# Side-chain changes in a minibinder against the FMN reductase NtaB

The target is NtaB, an NADH-dependent FMN reductase from Mycobacteriales. The site is a stretch of β-strands together with an adjoining loop.

Target sequence, which may be one domain of the protein: MRRRPVRLGMAEHDTAQGAAAFESLVSLLDYPMFIVTTRAGDQQAGCLVGFSSQTSINPPRFLVGLSRRNRTFAVAAEATHLAVHVLPREELPVARLFGGETGDDTDKFAQCTWHAGPEGLPILDAAESWFVGRITHRFDVGDHVGHLLEPVAGSAPDELRELISFSDVRDVDPGHDA

Starting binder, a helical miniprotein of 76 residues: GENEEIEEIQKELDELLEKYGDEMSDEMLMLYAFGGIYAVRGLRTKNPEAKKYFRALAQAKLDELKEKVREMEAAR

Co-folded model of the target and the binder:
Amino acid sequence: MRRRPVRLGMAEHDTAQGAAAFESLVSLLDYPMFIVTTRAGDQQAGCLVGFSSQTSINPPRFLVGLSRRNRTFAVAAEATHLAVHVLPREELPVARLFGGETGDDTDKFAQCTWHAGPEGLPILDAAESWFVGRITHRFDVGDHVGHLLEPVAGSAPDELRELISFSDVRDVDPGHDA
Amino acid sequence: GENEEIEEIQKELDELLEKYGDEMSDEMLMLYAFGGIYAVRGLRTKNPEAKKYFRALAQAKLDELKEKVREMEAAR
């Protein structure tokens, strides 16, 4: 009787080639980037986020995914609200700061200007537009947790300037590092 | 028209979230979220063929979510 073929080796080969192709594809994609901040008790955190989408127009709802490995996720797990920031391209250094270029601890807030906003959340002064959303639901999405938000406060200009996208903050992909 | 149908899908998704959201599994919340995303995309696109596809995708997610809700209610 013939046993099942050894799939680990073949699956690893196909998966490795598929994974490499996928990684090359996503390095070419472009999409808007946001800075998310939050606060729980005396802890505050923030990070650069690309995992987001509006999920409803009426009522307005917005989805933000936070990586489980990010300190911002750990603080958000104890929080009630998130602040979502849109930065103009001129504020790229602030986006790089929150993307982890200076580290992943709370000293990011010592290296930029910010003020306490709705619900006590840190609002970055560099942001041209922002909103604060109440976290209504959380759910697993692989290595990220989705946070469904109900916008409750915000600030936006009449017009937005050119915004920061993934291509502006792409640190290193494998081809560039060589 | 198409927008009114998509708006009805969005309304039904919201009603399910309001009524059952605290009881929804992660799978059900994902169905809600994707249904919502497709409805938003359908409402914002100006391409009539894309609008038709997003309406169909949003409707499919709503139908799946309704089925999960019925299963949840039957288990009570």
């Amino acid at each position: 009787m013939r046993r099942r073929p050894v799939r680990l080796g073949m699956a690893e080969h196909d998966t490795a080639q598929g994974a490499a192709a996928f990684e090359s594809l996503v390095s070419l994609l472009d999409y808007p980037m946001f800075i998310v901040t939050t606060r729980a008790g005396d802890q505050q955190a923030g990070c650069l986020v690309g995992f987001s989408s509006q999920t409803s127009i009426n009522p307005p709802r917005f989805l933000v995914g936070l990586s489980r490995r990010n300190r911002t996720f750990a603080v958000a797990a104890e929080a009630t609200h998130l602040a979502v920031h849109v930065l103009p391209r001129e504020e790229l250094p602030v986006a790089r700061l929150f993307g982890g270029e200076t580290g992943d601890d709370t000293d990011k807030f010592a290296q930029c200007t910010w003020h306490a906003g709705p619900e006590g959340l840190p609002i970055l002064d560099a942001a041209e537009s922002w909103f604060v959303g109440r976290i209504t639901h959380r759910f697993d999405v692989g290595d990220h947790v989705g946070h469904l938000l109900e916008p409750v406060a915000g600030s936006a200009p009449d017009e937005l300037r050119e915004l920061i996208s993934f291509s502006d903050v792409r640190d290193v992909d494998p081809g560039h590092d060589a | 028209g198409e927008n009114e149908e998509i708006e009805e899908i969005q309304k039904e998704l919201d009603e399910l979230l309001e009524k059952y959201g605290d009881e929804m599994s992660d799978e059900m919340l994902m169905l809600y979220a994707f249904g919502g995303i497709y409805a938003v995309r359908g409402l914002r696109t100006k391409n009539p063929e894309a609008k038709k596809y997003f309406r169909a995708l949003a409707q499919a997610k709503l139908d799946e979510l309704k089925e999960k809700v019925r299963e949840m209610e039957a288990a009570r």

The target's strands contribute S53 to S56, R61, L63, H137 to V141 and L148, and its loop contributes I57, N58 and P59. The binder meets this surface with helices 1 and 2. All structures and binding effects described here are predicted by computation, and none has been measured. Each mutant is compared with the baseline, the best design up to that point, which is initially the starting binder.

## D14E

Binder D14, in helix 1, rests against target P59 and forms a salt bridge with target R61. Lengthening it to glutamate leaves predicted affinity essentially unchanged, and the baseline stands. E14 keeps both interactions, lies along R61 and adds a hydrogen bond to target S56. The cost of ordering a more flexible side chain may offset these additions.

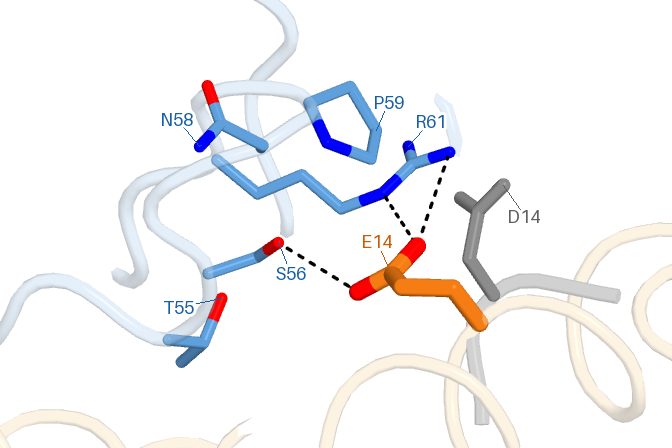
D14E near target S56, P59 and R61, with the old side chain in gray, the new one in orange and target residues in blue. The close-ups each come from a single predicted structure, whose polar contacts are dashed; the text goes by what most predictions agree on, which may be fewer bonds.

## V40F

Binder V40, in helix 2, sits against the target's run of Q54, T55, S56 and I57. The phenylalanine mutant comes out far behind in the prediction and is dropped. It cannot be placed on the target reliably, so there are no new contacts to interpret. Most likely the ring is too big for a space that valine already fills.

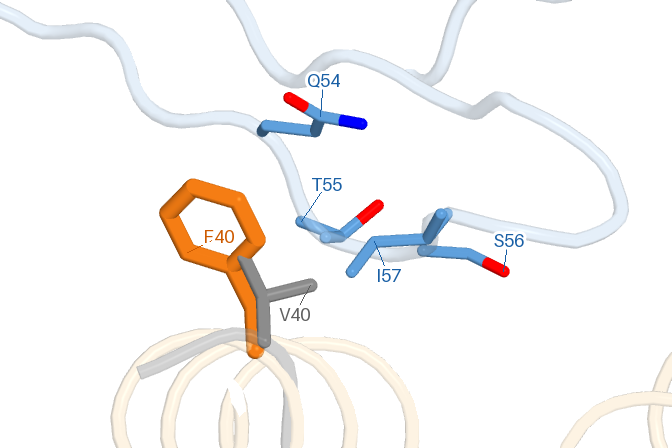
V40F with target Q54, T55, S56 and I57.

## L17S

Binder L17, in helix 1, leans on target R61 and H137. Serine here is predicted to weaken binding severely, so leucine stays. S17 loses R61 and only grazes H137. Arginine and histidine are polar, but both offer flat surfaces that a leucine can cover, and serine is probably too short and polar to do so.

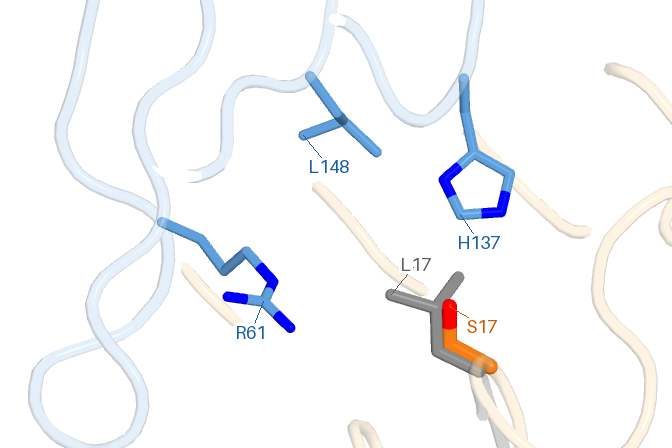
L17S with target R61, H137 and L148.

## L29E

Binder L29, in helix 2, lies against target H137 and F139. With glutamate, predicted affinity decreases, and the change is not kept. E29 still meets F139 but loses H137, and the disturbance spreads. Binder D26 and M30 come away from F139, while binder Y32 moves onto that ring and gives up its hydrogen bond to target R61. A carboxylate seems poorly suited to the middle of this largely nonpolar cluster.

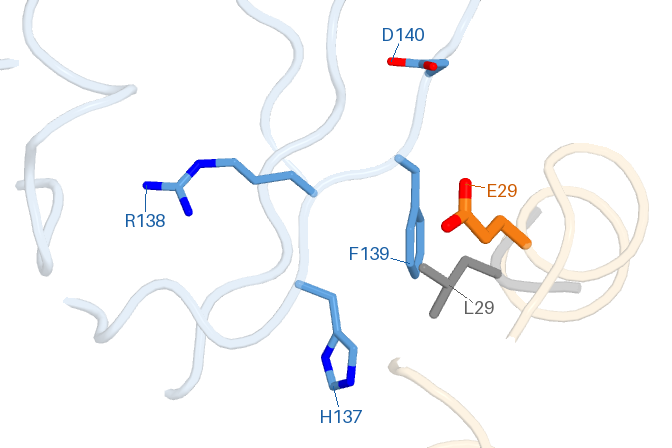
L29E beside the target strand from H137 to D140.

## D26R

Binder D26, in helix 2, touches target F139 and sits close to the like charge of target D140. Reversing its charge with arginine gives a mutant that is inferior by the score, and the baseline is retained. R26 contacts D140 without forming a salt bridge, and it leaves F139. Removing the repulsion apparently does not pay for a long side chain that fits this spot less well.

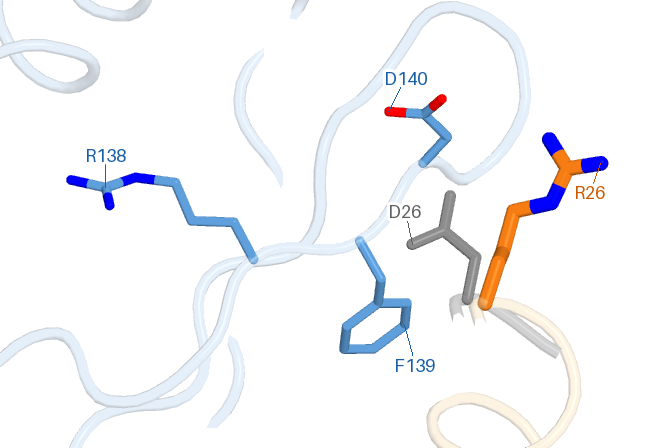
D26R with target R138, F139 and D140.

## A33G

Binder A33, in helix 2, makes only light contact with target T55, L63 and F139. The glycine mutant underperforms in silico and is set aside. Only a faint contact with T55 remains. The methyl group probably fills a small space usefully, and glycine also tends to destabilize a helix.

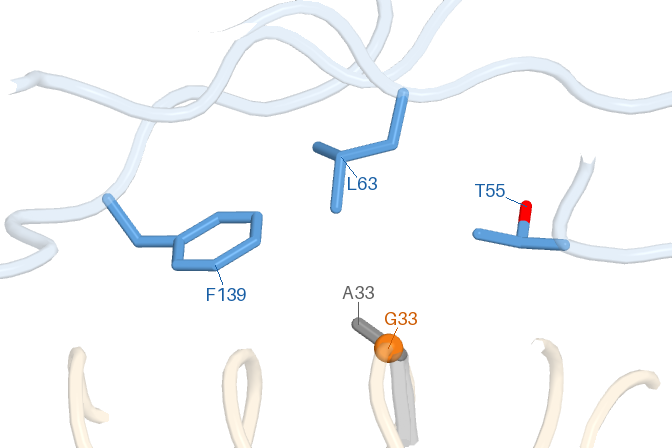
A33G with target T55, L63 and F139.

## L17T

Here threonine replaces binder L17, the leucine covering target R61 and H137. The mutant comes out behind in the prediction, though by less than L17S, and is not adopted. T17 merely brushes H137. Binder Y32 loses its hydrogen bond to R61, while binder D26 gains one to the backbone of target D140. Both small polar replacements fall short, which suggests that the position needs leucine's nonpolar reach.

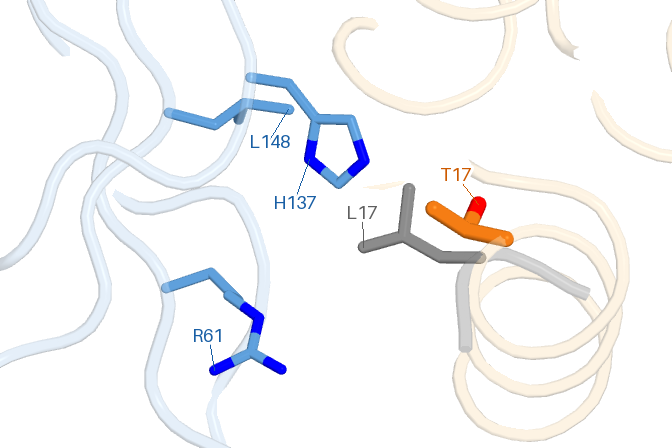
L17T with target R61, H137 and L148.

## Y53W

Binder Y53 lies in helix 3 and has no persistent contact with the target. Tryptophan makes no appreciable difference to the score, so the baseline stays. W53 does not engage the target either, which is presumably why exchanging one aromatic ring for another matters so little.

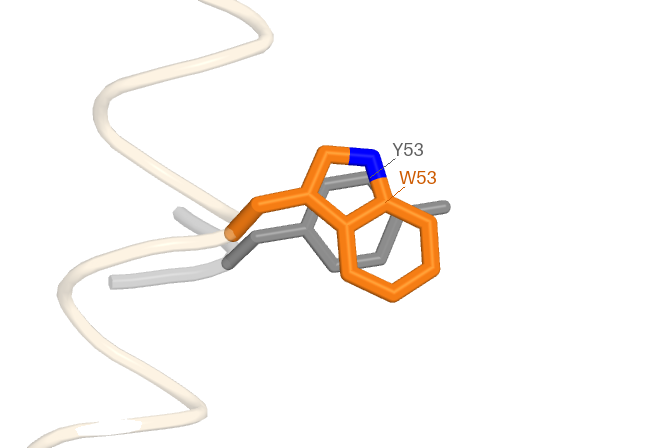
Y53W, with no target residue near enough to be drawn.

## R44Y

Binder R44, in helix 2, hydrogen-bonds to target Q54 and lies against target I57. The tyrosine mutant is level with the baseline in the prediction and is not carried forward. Y44 reproduces both interactions. The positive charge therefore looks dispensable, provided the side chain is large enough to bring a polar group to Q54.

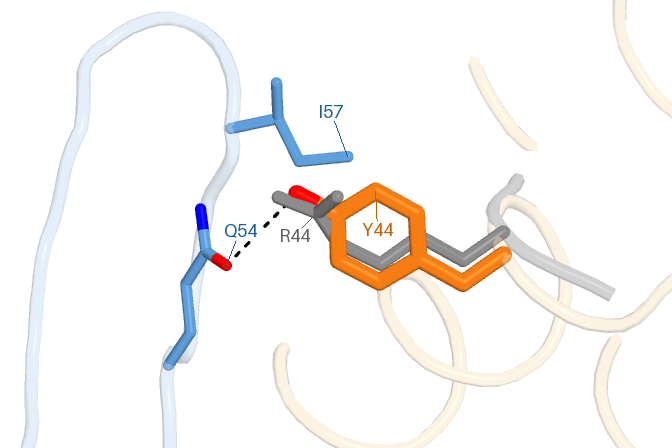
R44Y with target Q54 and I57.

## D26S

Binder D26, which touches target F139 next to the negative charge of target D140, now becomes serine. This mutant outperforms the baseline in silico and takes its place. S26 keeps the F139 contact, settles against D140 and hydrogen-bonds to that residue's backbone. Arginine also removed the like charge, so the gain probably depends on doing so with a small side chain that can stay close to the strand.

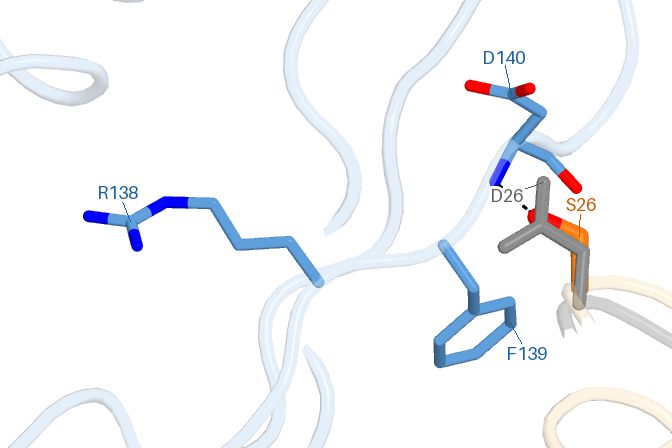
D26S with target R138, F139 and D140.

## R44Q

In the baseline that now carries D26S, binder R44 still hydrogen-bonds to target Q54. Glutamine is predicted to weaken binding, and arginine is retained. Q44 loses the hydrogen bond and scarcely reaches Q54. Since neutral tyrosine was tolerated, the shorter reach is a likelier cause than the missing charge.

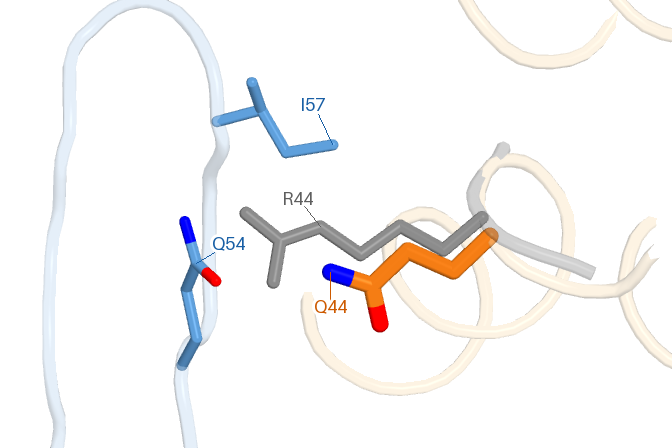
R44Q with target Q54 and I57.

## A33W

Tryptophan replaces binder A33, whose methyl group lightly touches target T55, L63 and F139. Predicted affinity decreases sharply, and the change is discarded. The model yields no dependable bound arrangement. Taken with A33G, this suggests a shallow space where a methyl group helps but an indole would force the helix off the strands.

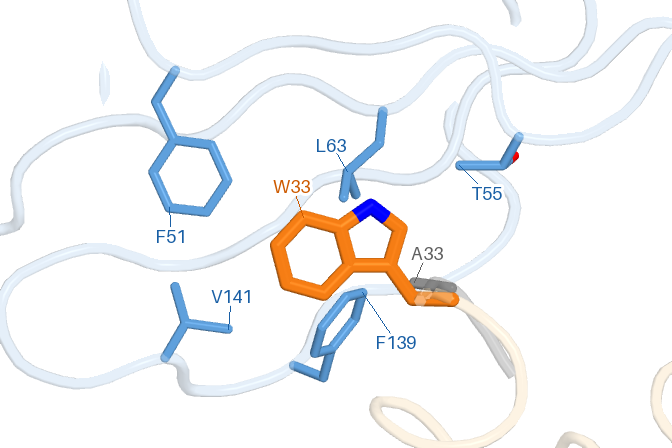
A33W with target F51, T55, L63, F139 and V141.

## D14N

Binder D14, touching target P59 and salt-bridged to target R61, is exchanged for the similarly sized but neutral asparagine. The mutant is superior by the score and becomes the baseline, with D26S retained. N14 stays against P59 and hydrogen-bonds to both target S56 and R61. Glutamate also reached S56 without any gain, so that bond alone is not the explanation. A short amide that can both donate and accept may simply fit better, and it costs less to strip of water than a carboxylate.

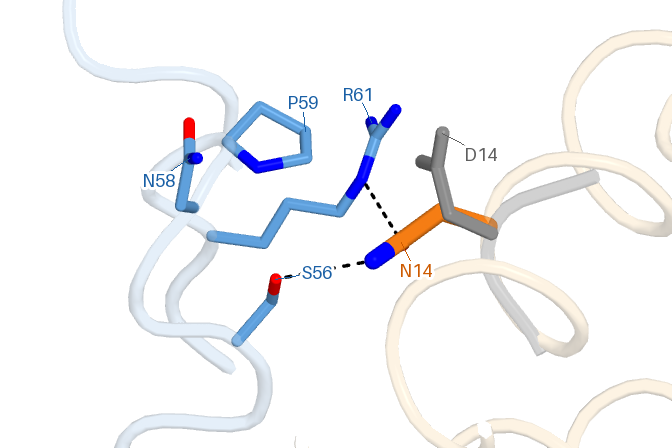
D14N with target S56, N58, P59 and R61.

## I37S

Binder I37, in helix 2, covers target S53 and T55. With serine the predicted affinity holds about steady, and the baseline keeps isoleucine. S37 gives up that packing but hydrogen-bonds to S53. Against these small hydroxyl-bearing residues, the two kinds of interaction appear to be worth about the same.

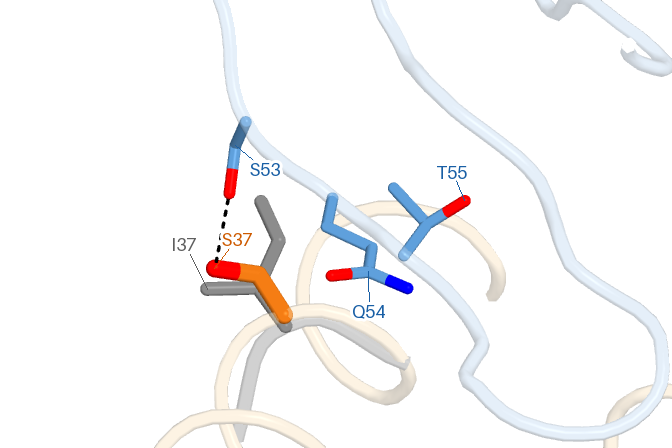
I37S with target S53, Q54 and T55.

## E18D

Binder E18, in helix 1, forms a salt bridge with target R61. Shortening it to aspartate has a neutral effect in silico, so glutamate remains. D18 makes the same salt bridge, which suggests that either length can reach the flexible arginine.

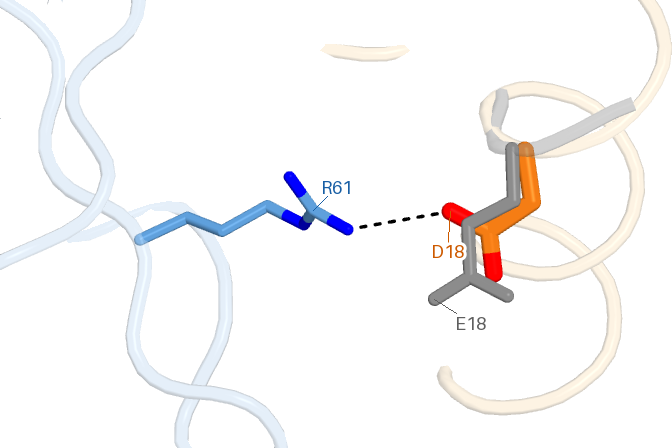
E18D with target R61.

## The resulting design

The best design is D14N+D26S. It comes out far ahead of the starting binder in the prediction, and its interface is modelled with confidence.

Final sequence: GENEEIEEIQKELNELLEKYGDEMSSEMLMLYAFGGIYAVRGLRTKNPEAKKYFRALAQAKLDELKEKVREMEAAR

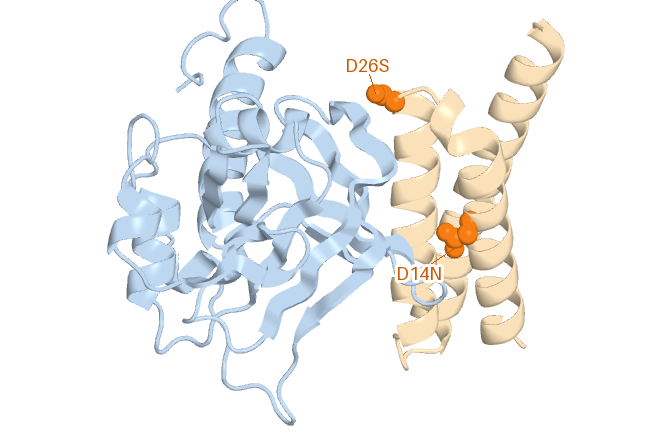
The whole final complex, with the target in pale blue, the binder in pale orange and the side chains that differ from the start as orange spheres.

## What this target wants from a binder

The predictions favor a close-fitting nonpolar center. Binder L17 covers target R61, H137 and L148, binder L29 covers target H137 and F139, and binder A33 and V40 sit where there appears to be little spare room. Binder Q10, M30, Y32 and L43 also contact the target, but they were never varied, so their preferences are unknown.

Around that center, the predictions favor short, neutral hydrogen-bonding side chains: binder N14 between target S56 and R61, and binder S26 against the backbone of target D140. Binder position 44 appears to need a long side chain that can hydrogen-bond to target Q54, with arginine and tyrosine both serving. There is more latitude at binder position 37, which takes isoleucine or serine, and at 18, which takes either acid.

The changes that the predictions disfavor most are bulky rings at binder positions 33 and 40 and serine at 17. Threonine at 17, glutamate at 29, glycine at 33 and glutamine at 44 also come out behind, as does arginine at 26, even though it places an opposite charge beside target D140.